# Shaping a minibinder for a DUF4352 protein

Let's begin with a methionine. It sits on a loop of our target, a DUF4352 domain-containing protein from Micrococcaceae, right beside a phenylalanine, and our 64-residue minibinder gathers around the pair. Every structure and outcome you'll meet here is a computed prediction, untested by experiment.

Here is the target: MASTSSEGAGTSSGSYKVAAWALPISEAGDKLGTVKGDSFSVDIYQVATDVASKDSMFVDKDTKENLLKKGDPVVYLNYVVTNTSSAEIPLSHSLITPNAKYTDWKYLGGMPSDSSSDGYKKHGLSSSGVKLKEKDPFVLKPGESFNIAENFAYTAGKETEIKVTMTPQGADGDLDHDKKETAETTVTLK

And here is the starting binder: QIYAGELLKYFMDFAEELAEKYNLKFNPKIKDEDAEDLKEFLKEAFRKYGDPDEQEMLDKFLNQ

Backbone model:
């Protein structure tokens, strides 16, 4: 009989139907908003704040300053991605990938993260959306979800652009760039 | 012994090239030699600076 409670392998929450290949889903933290594409939606959670465990490997080319230093405040976001269409979405390892950037971020690339496996585990999160040794295609069935996390330098109250990209797998096993979807929204960190 | 260390070096060198494209510089003085943390760095670098094919290549390697 159907239940709202989570049970069995790969299921972490009663609110989401977890894809068979996906890691358990966390609903920890405060929901900041939802970004919607044509075939998917992403619920965005601010899960935790912490401090960077080490200096980032990236520095400003001119000033030589680390863009994220050990001890700097960081925020952990979790993105829960759901197939909102009526069709299966065959994904490759690139999945459906959100990236955050403050609206006043001045570099061309994204914001550096604290590269800490233990940091993600401490908060019940993962930077991967797929269980180890699962093989593509990762078919995301209608109504199914997975989650993936990100961390970056934290400033409370910052306006943050969340840009999400999906490039599904084609029949030949290569990414199908003709079916690429992008979506974005702005949220405000708490 | 397989050459996993050489593949990691290849991906680290590639991450440095990505950073240069975005007017950033890879700082080789980072002392963290933890393999799991190095994987986290590579995932970050390719997701934030790589194109989808580059990200796919790395993520396939890391999911082995």
């Amino acid at each position: 009989m159907a239940s709202t409670s989570s049970e069995g392998a790969g299921t972490s929450s009663g609110s989401y139907k977890v894809a068979a290949w996906a890691l358990p889903i966390s609903e920890a933290g405060d929901k900041l908003g939802t970004v919607k594409g044509d075939s998917f939606s992403v619920d965005i959670y601010q899960v935790a704040t912490d401090v960077a465990s080490k200096d980032s490997m990236f520095v400003d080319k001119d000033t030589k300053e680390n863009l994220l230093k050990k001890g700097d405040p960081v925020v952990y976001l979790n993105y829960v991605v759901t197939n909102t269409s009526s069709a299966e979405i065959p994904l490759s390892h690139s999945l459906i990938t959100p990236n955050a950037k403050y609206t006043d971020w001045k570099y061309l690339g994204g914001m550096p993260s604290d590269s800490s496996s233990d940091g993600y585990k401490k908060h019940g999160l993962s930077s991967s959306g797929v269980k180890l040794k699962e093989k593509d295609p990762f078919v995301l069935k209608p109504g199914e979800s997975f989650n993936i996390a990100e961390n970056f330098a934290y400033t409370a109250g910052k306006e943050t652009e969340i840009k999400v990209t999906m490039t599904p797998q084609g029949a030949d096993g290569d990414l199908d760039h003709d079916k690429k979807e992008t979506a974005e929204t702005t949220v405000t960190l708490k | 012994q397989i050459y996993a260390g050489e593949l990691l070096k290849y991906f680290m060198d590639f991450a440095e090239e990505l950073a240069e494209k975005y007017n950033l510089k890879f700082n080789p003085k980072i002392k963290d030699e933890d393999a799991e943390d190095l994987k986290e760095f590579l995932k970050e670098a390719f997701r934030k600076y790589g194109d989808p094919d580059e990200q796919e290549m790395l993520d396939k390697f890391l999911n082995q």

That methionine is the target's Met57, and its neighbor is Phe58. A short binder strand pairs with the backbone there, the third helix lies along a serine-rich stretch of the target, and the fourth reaches the target's His93. In each round, a script makes swaps in the running best, and we compare the two.

## R47Y

The binder's Arg47, in the third helix, rests against target Thr97 and Ile148 and hydrogen-bonds to the backbone of Ser127. Per the model, R47Y probably lowers affinity. The variant can't be placed reliably, so we can only guess that a rigid ring fails to match arginine's flexible reach.

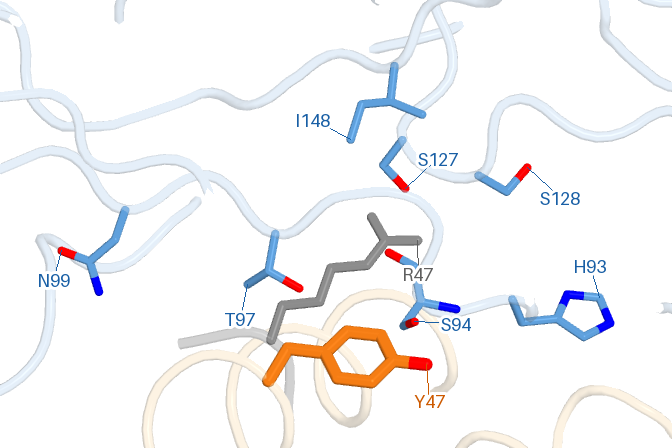
R47Y near target Thr97, Ser127 and Ile148, with the old side chain gray, the new one orange and target residues blue. Dashes in these pictures mark polar contacts in a single prediction; some don't hold up in repeat predictions, and the text doesn't count them.

## F26L

Phe26, on the binder's strand, leans on target Met57. Predicted affinity following F26L turns out higher. Leucine touches target Phe58 instead, suggesting that a smaller, branched side chain fits this hydrophobic patch more comfortably. We carry F26L forward.

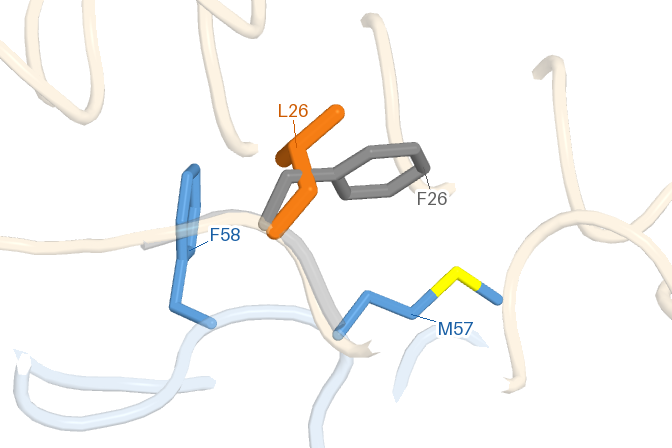
F26L beside target Met57 and Phe58.

## E40V+E56D

In the binder's third helix, Glu40 touches target Ser115 and Tyr120 and hydrogen-bonds to Ser127. In the fourth, Glu56 touches target Leu175. By the model's reckoning, this variant is a weaker binder than the running best. Val40 keeps only Ser115, while Asp56 hydrogen-bonds to target His177. Losing the bond to Ser127 may be costly, but this round can't separate the swaps.

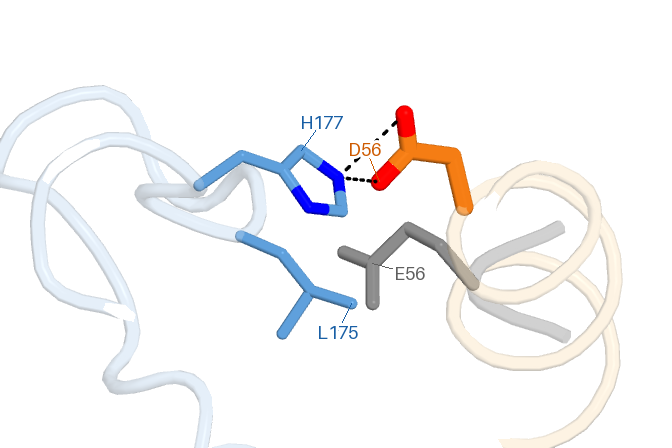
E56D near target Leu175 and His177, with the old binder laid onto the new pose.

## K25V

The binder's Lys25 pairs with target Val59, backbone to backbone. If K25V is introduced, the predicted verdict is essentially no change. Valine preserves the pairing and touches target Val59 and Lys61, while binder Glu20 loses its salt bridge to Lys61. Perhaps these offset each other. We keep the lysine.

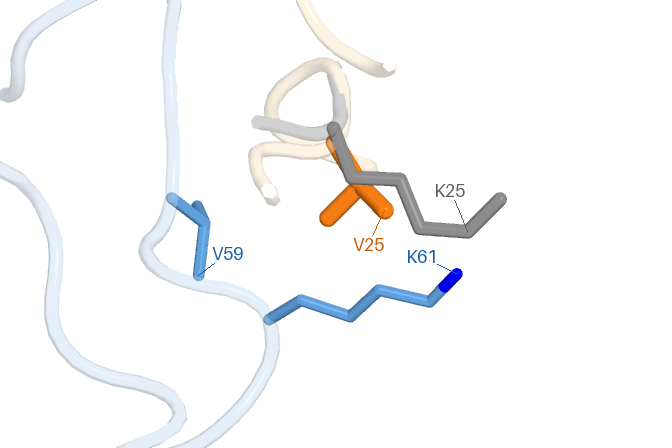
K25V beside target Val59 and Lys61.

## K48F

Lys48, in the binder's third helix, forms a salt bridge with target Glu150 and hydrogen-bonds to Ser113 and the backbones of Gly110, Met111 and Asn151. The K48F change seems to hurt predicted binding badly. The ring rests against target Gly110 and Met111, but those polar links vanish. This pocket, rich in oxygen atoms, apparently needs lysine's charged tip.

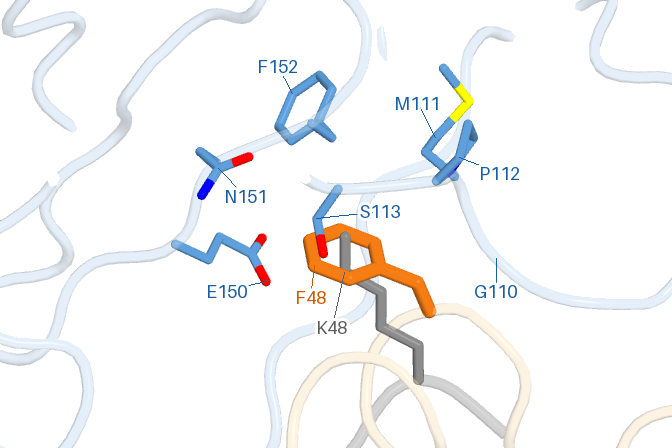
K48F among target Gly110, Met111, Ser113, Glu150 and Asn151.

## E20Q+I30L

Glu20, in the binder's first helix, forms a salt bridge with target Lys61, and Ile30, in the second, touches target Met57. What E20Q+I30L does to predicted binding is weaken it sharply. No trustworthy pose emerges. Both swaps look conservative, yet one removes a charge and the other reshapes a hydrophobic contact, and either could be responsible.

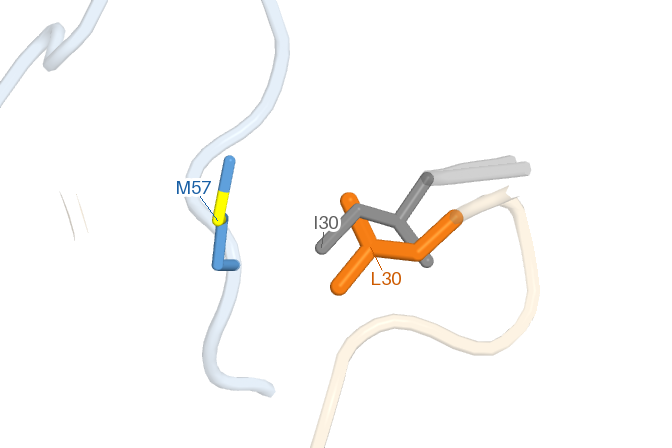
I30L beside target Met57.

## K48T

We return to binder Lys48, with its links to target Glu150, Ser113 and the nearby backbone. Per the model, K48T probably lowers affinity a great deal. The binder's placement becomes uncertain. Threonine is polar but short and uncharged, so taken with the phenylalanine result, this suggests the pocket wants positive charge on a long arm.

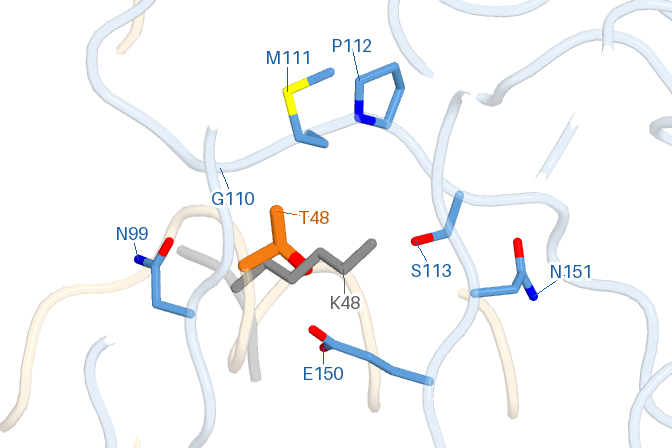
K48T near target Met111, Ser113, Glu150 and Asn151.

## K25V+E33L

Binder Lys25 pairs with target Val59, while Glu33, on a binder loop, forms a salt bridge with target Lys54 and touches Met57. Computed affinity following K25V+E33L turns out higher. Val25 again touches Val59 and Lys61, and Leu33 lies against Lys54 and Met57. Since K25V alone was neutral, E33L likely supplies the gain, perhaps by covering the methionine and the lysine's hydrocarbon stem. We carry both forward.

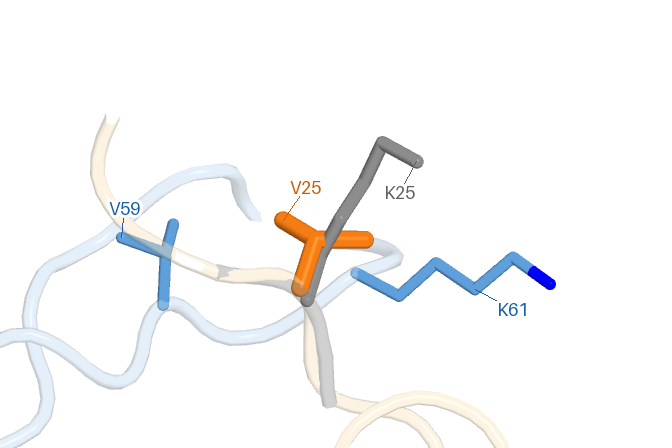
K25V next to target Val59 and Lys61.

## D59S

Asp59, in the binder's fourth helix, rests against target His93. By the model's reckoning, the D59S variant is about as good a binder as the running best. Serine still touches the histidine, so the charge appears dispensable. The running best stands.

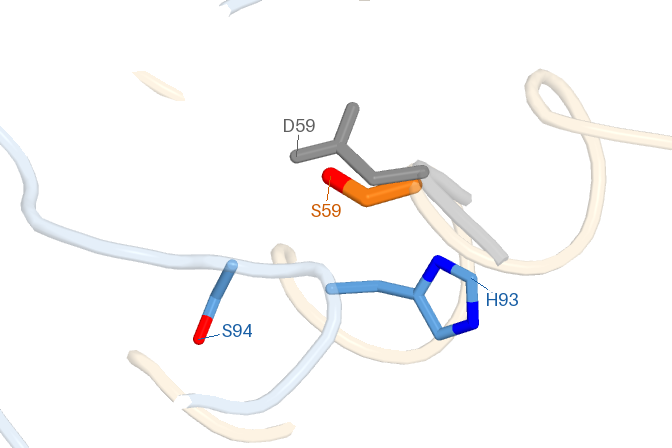
D59S beside target His93 and Ser94.

## D37K

Asp37, in the binder's third helix, forms a salt bridge with target Lys54, touches Ser115 and hydrogen-bonds to the backbone of Ser117. If D37K is introduced, the predicted verdict is severe impairment. The new lysine finds no lasting partner, and binder Leu33 loses hold of target Lys54 and Met57. Reversing the charge probably replaces attraction to Lys54 with repulsion.

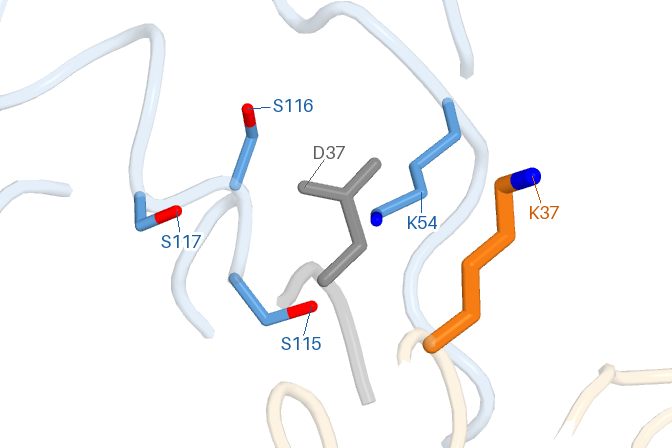
D37K near target Lys54, Ser115 and Ser117.

## A19F+V25P

Ala19, in the binder's first helix, touches target Phe58, and binder Val25 pairs with target Val59. The A19F+V25P change seems to hurt in the model. Phe19 only grazes target Met57. Pro25 keeps its side-chain contacts but loses the pairing, as you'd expect without an amide hydrogen, and binder Asn23 loses its bonds to target Lys61 and Asp62. A frayed strand is plausible, though the bulky ring may share the blame.

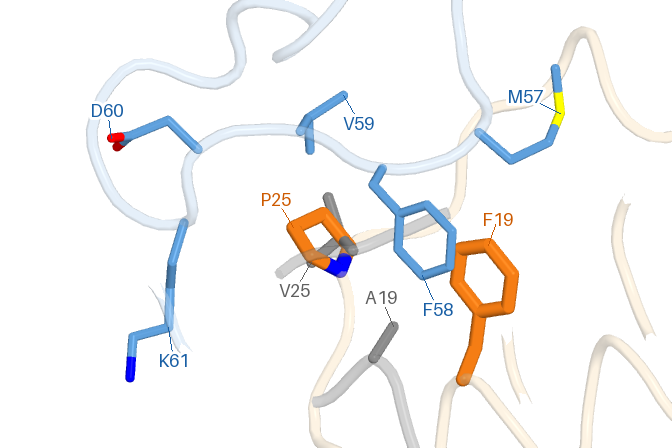
A19F+V25P near target Met57, Phe58, Val59 and Lys61.

## A19E+E56L

Binder Ala19 touches target Phe58. Binder Glu56 hydrogen-bonds to target Ser92 and the backbones of His93 and Ser94, touches Leu175, and sits near the like-charged Asp136. What A19E+E56L does to predicted binding is weaken it. Glu19 trades Phe58 for a salt bridge with target Lys61, and Leu56 retains only Leu175. The lost hydrogen bonds may matter, but neither swap is isolated.

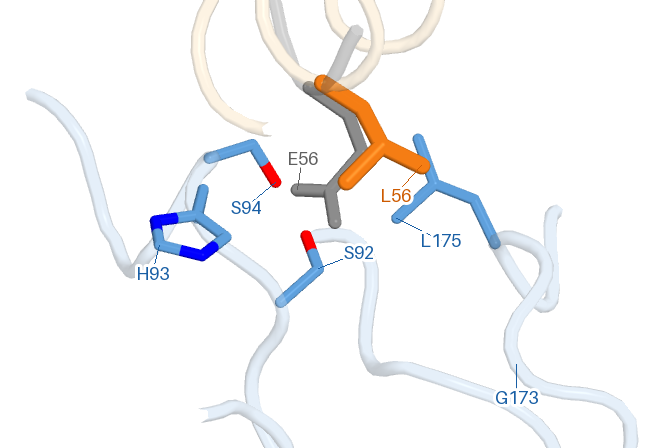
E56L among target Ser92, His93, Ser94 and Leu175.

## P52E

Pro52, in the binder's fourth helix, just brushes target Ser94, Thr167 and Leu175. Per the model, P52E probably leaves affinity about the same. Glutamate reaches target His177 and forms a salt bridge with Lys180, while binder Asp53 loses its bond to His177. That may be an even trade, and we keep the proline.

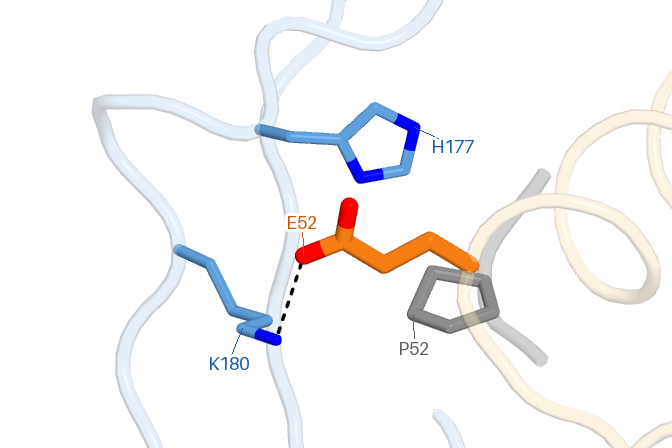
P52E near target His177 and Lys180, with the old binder laid onto the new pose.

## D59L

Back to binder Asp59, lying against target His93. Predicted affinity following D59L turns out essentially unchanged. Leucine keeps that contact, just as serine did, so this position seems tolerant of quite different chemistry. Aspartate stays.

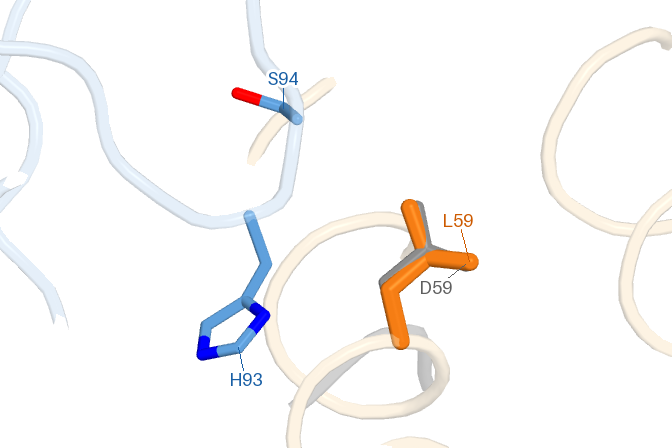
D59L next to target His93 and Ser94.

## E40Q

Binder Glu40 touches target Ser115, Ser117 and Tyr120 and hydrogen-bonds to Ser127. By the model's reckoning, the E40Q variant is a weaker binder than the running best. Glutamine holds Ser115 and Ser127 but loses Ser117 and Tyr120, and binder Lys43 lets go of Ser127. Valine lost Tyr120 too, so this hydroxyl-rich patch may prefer a long, charged hydrogen-bond acceptor.

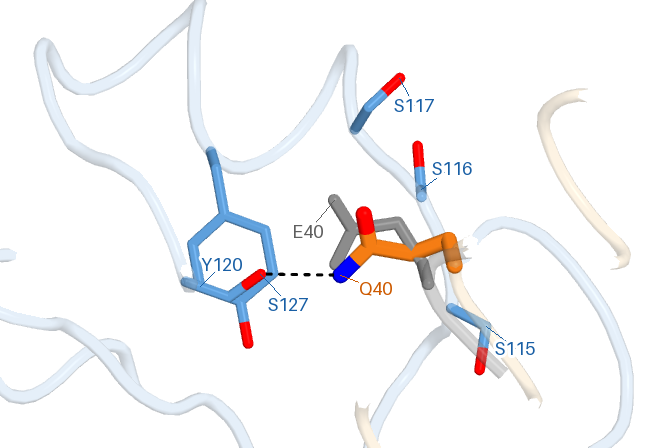
E40Q among target Ser115, Ser117, Tyr120 and Ser127.

## F41T

Phe41, in the binder's third helix, touches both target Met57 and Phe58. If F41T is introduced, the predicted verdict is little or no change. Threonine keeps Met57, and binder Ala45 now touches it too. Other contacts disappear, including binder Asn23's hydrogen bonds, so the contacts don't readily explain the tie. We keep the phenylalanine.

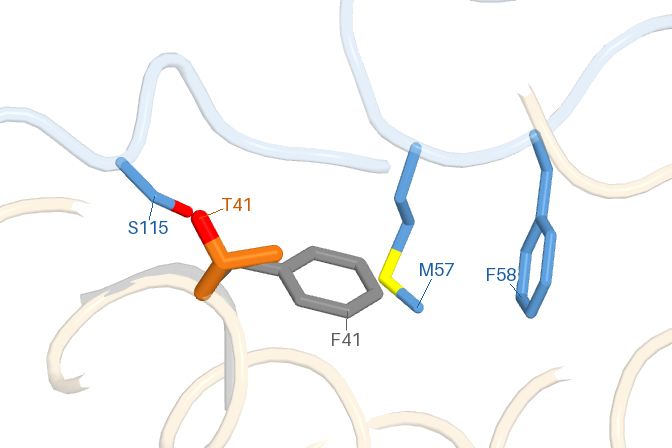
F41T near target Met57 and Phe58.

## E56D

Binder Glu56 hydrogen-bonds to the target loop from Ser92 to Ser94 and touches Leu175, with target Asp136 close by. The E56D change seems to help predicted binding. Aspartate keeps those bonds, adds one to the Ser94 side chain, and is no longer close to Asp136. The shorter acid probably fits the loop with less repulsion. This points to E40V as the liability in their earlier pairing, although the background and contacts differed. We carry E56D forward.

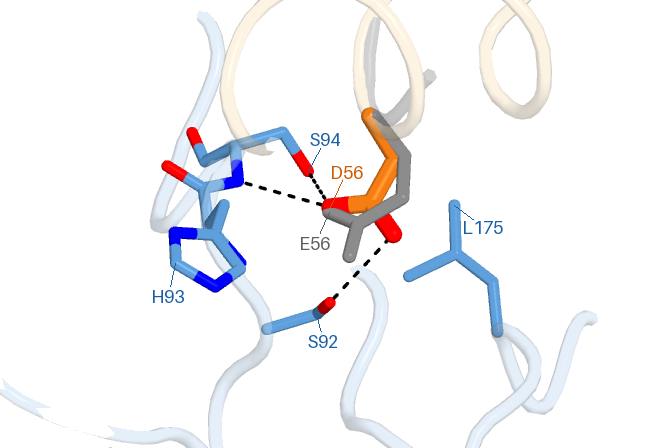
E56D among target Ser92, His93, Ser94 and Leu175.

## What this target wants

The overall best carries K25V+F26L+E33L+E56D. It is predicted to bind far better than the start, with a confidently modelled interface.

Here is its sequence: QIYAGELLKYFMDFAEELAEKYNLVLNPKIKDLDAEDLKEFLKEAFRKYGDPDEQDMLDKFLNQ

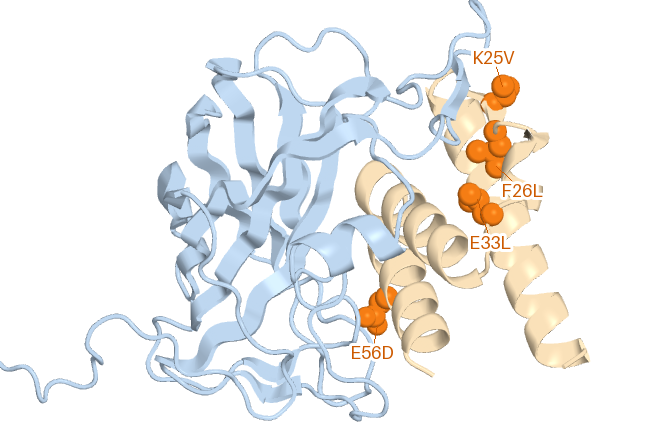
The final complex, with the target pale blue, the binder pale orange and side chains that differ from the start as orange spheres.

So what do the predictions favor? Around the target's Met57 and Phe58, they favor hydrophobic cover from leucines at binder positions 26 and 33, alongside Ile30. They also favor an intact backbone pairing with target Val59, which either lysine or valine at binder position 25 provides.

Beyond that patch, they favor well-placed charges on the binder: Asp37 facing target Lys54, Glu40 among the serines and Tyr120, Arg47 reaching Ser127, and Lys48 reaching the backbone around Met111. At binder position 56, they prefer a short acid against the target's Ser92 to Ser94 loop. Binder positions 41, 52 and 59 tolerate the swaps tried.

What the predictions warn against is reversing the charge at 37, or removing it at 40, 47 or 48. Be wary, too, of proline in the strand, larger residues at 19, leucine at 56 and the E20Q+I30L combination, remembering that the evidence for these comes only from paired swaps.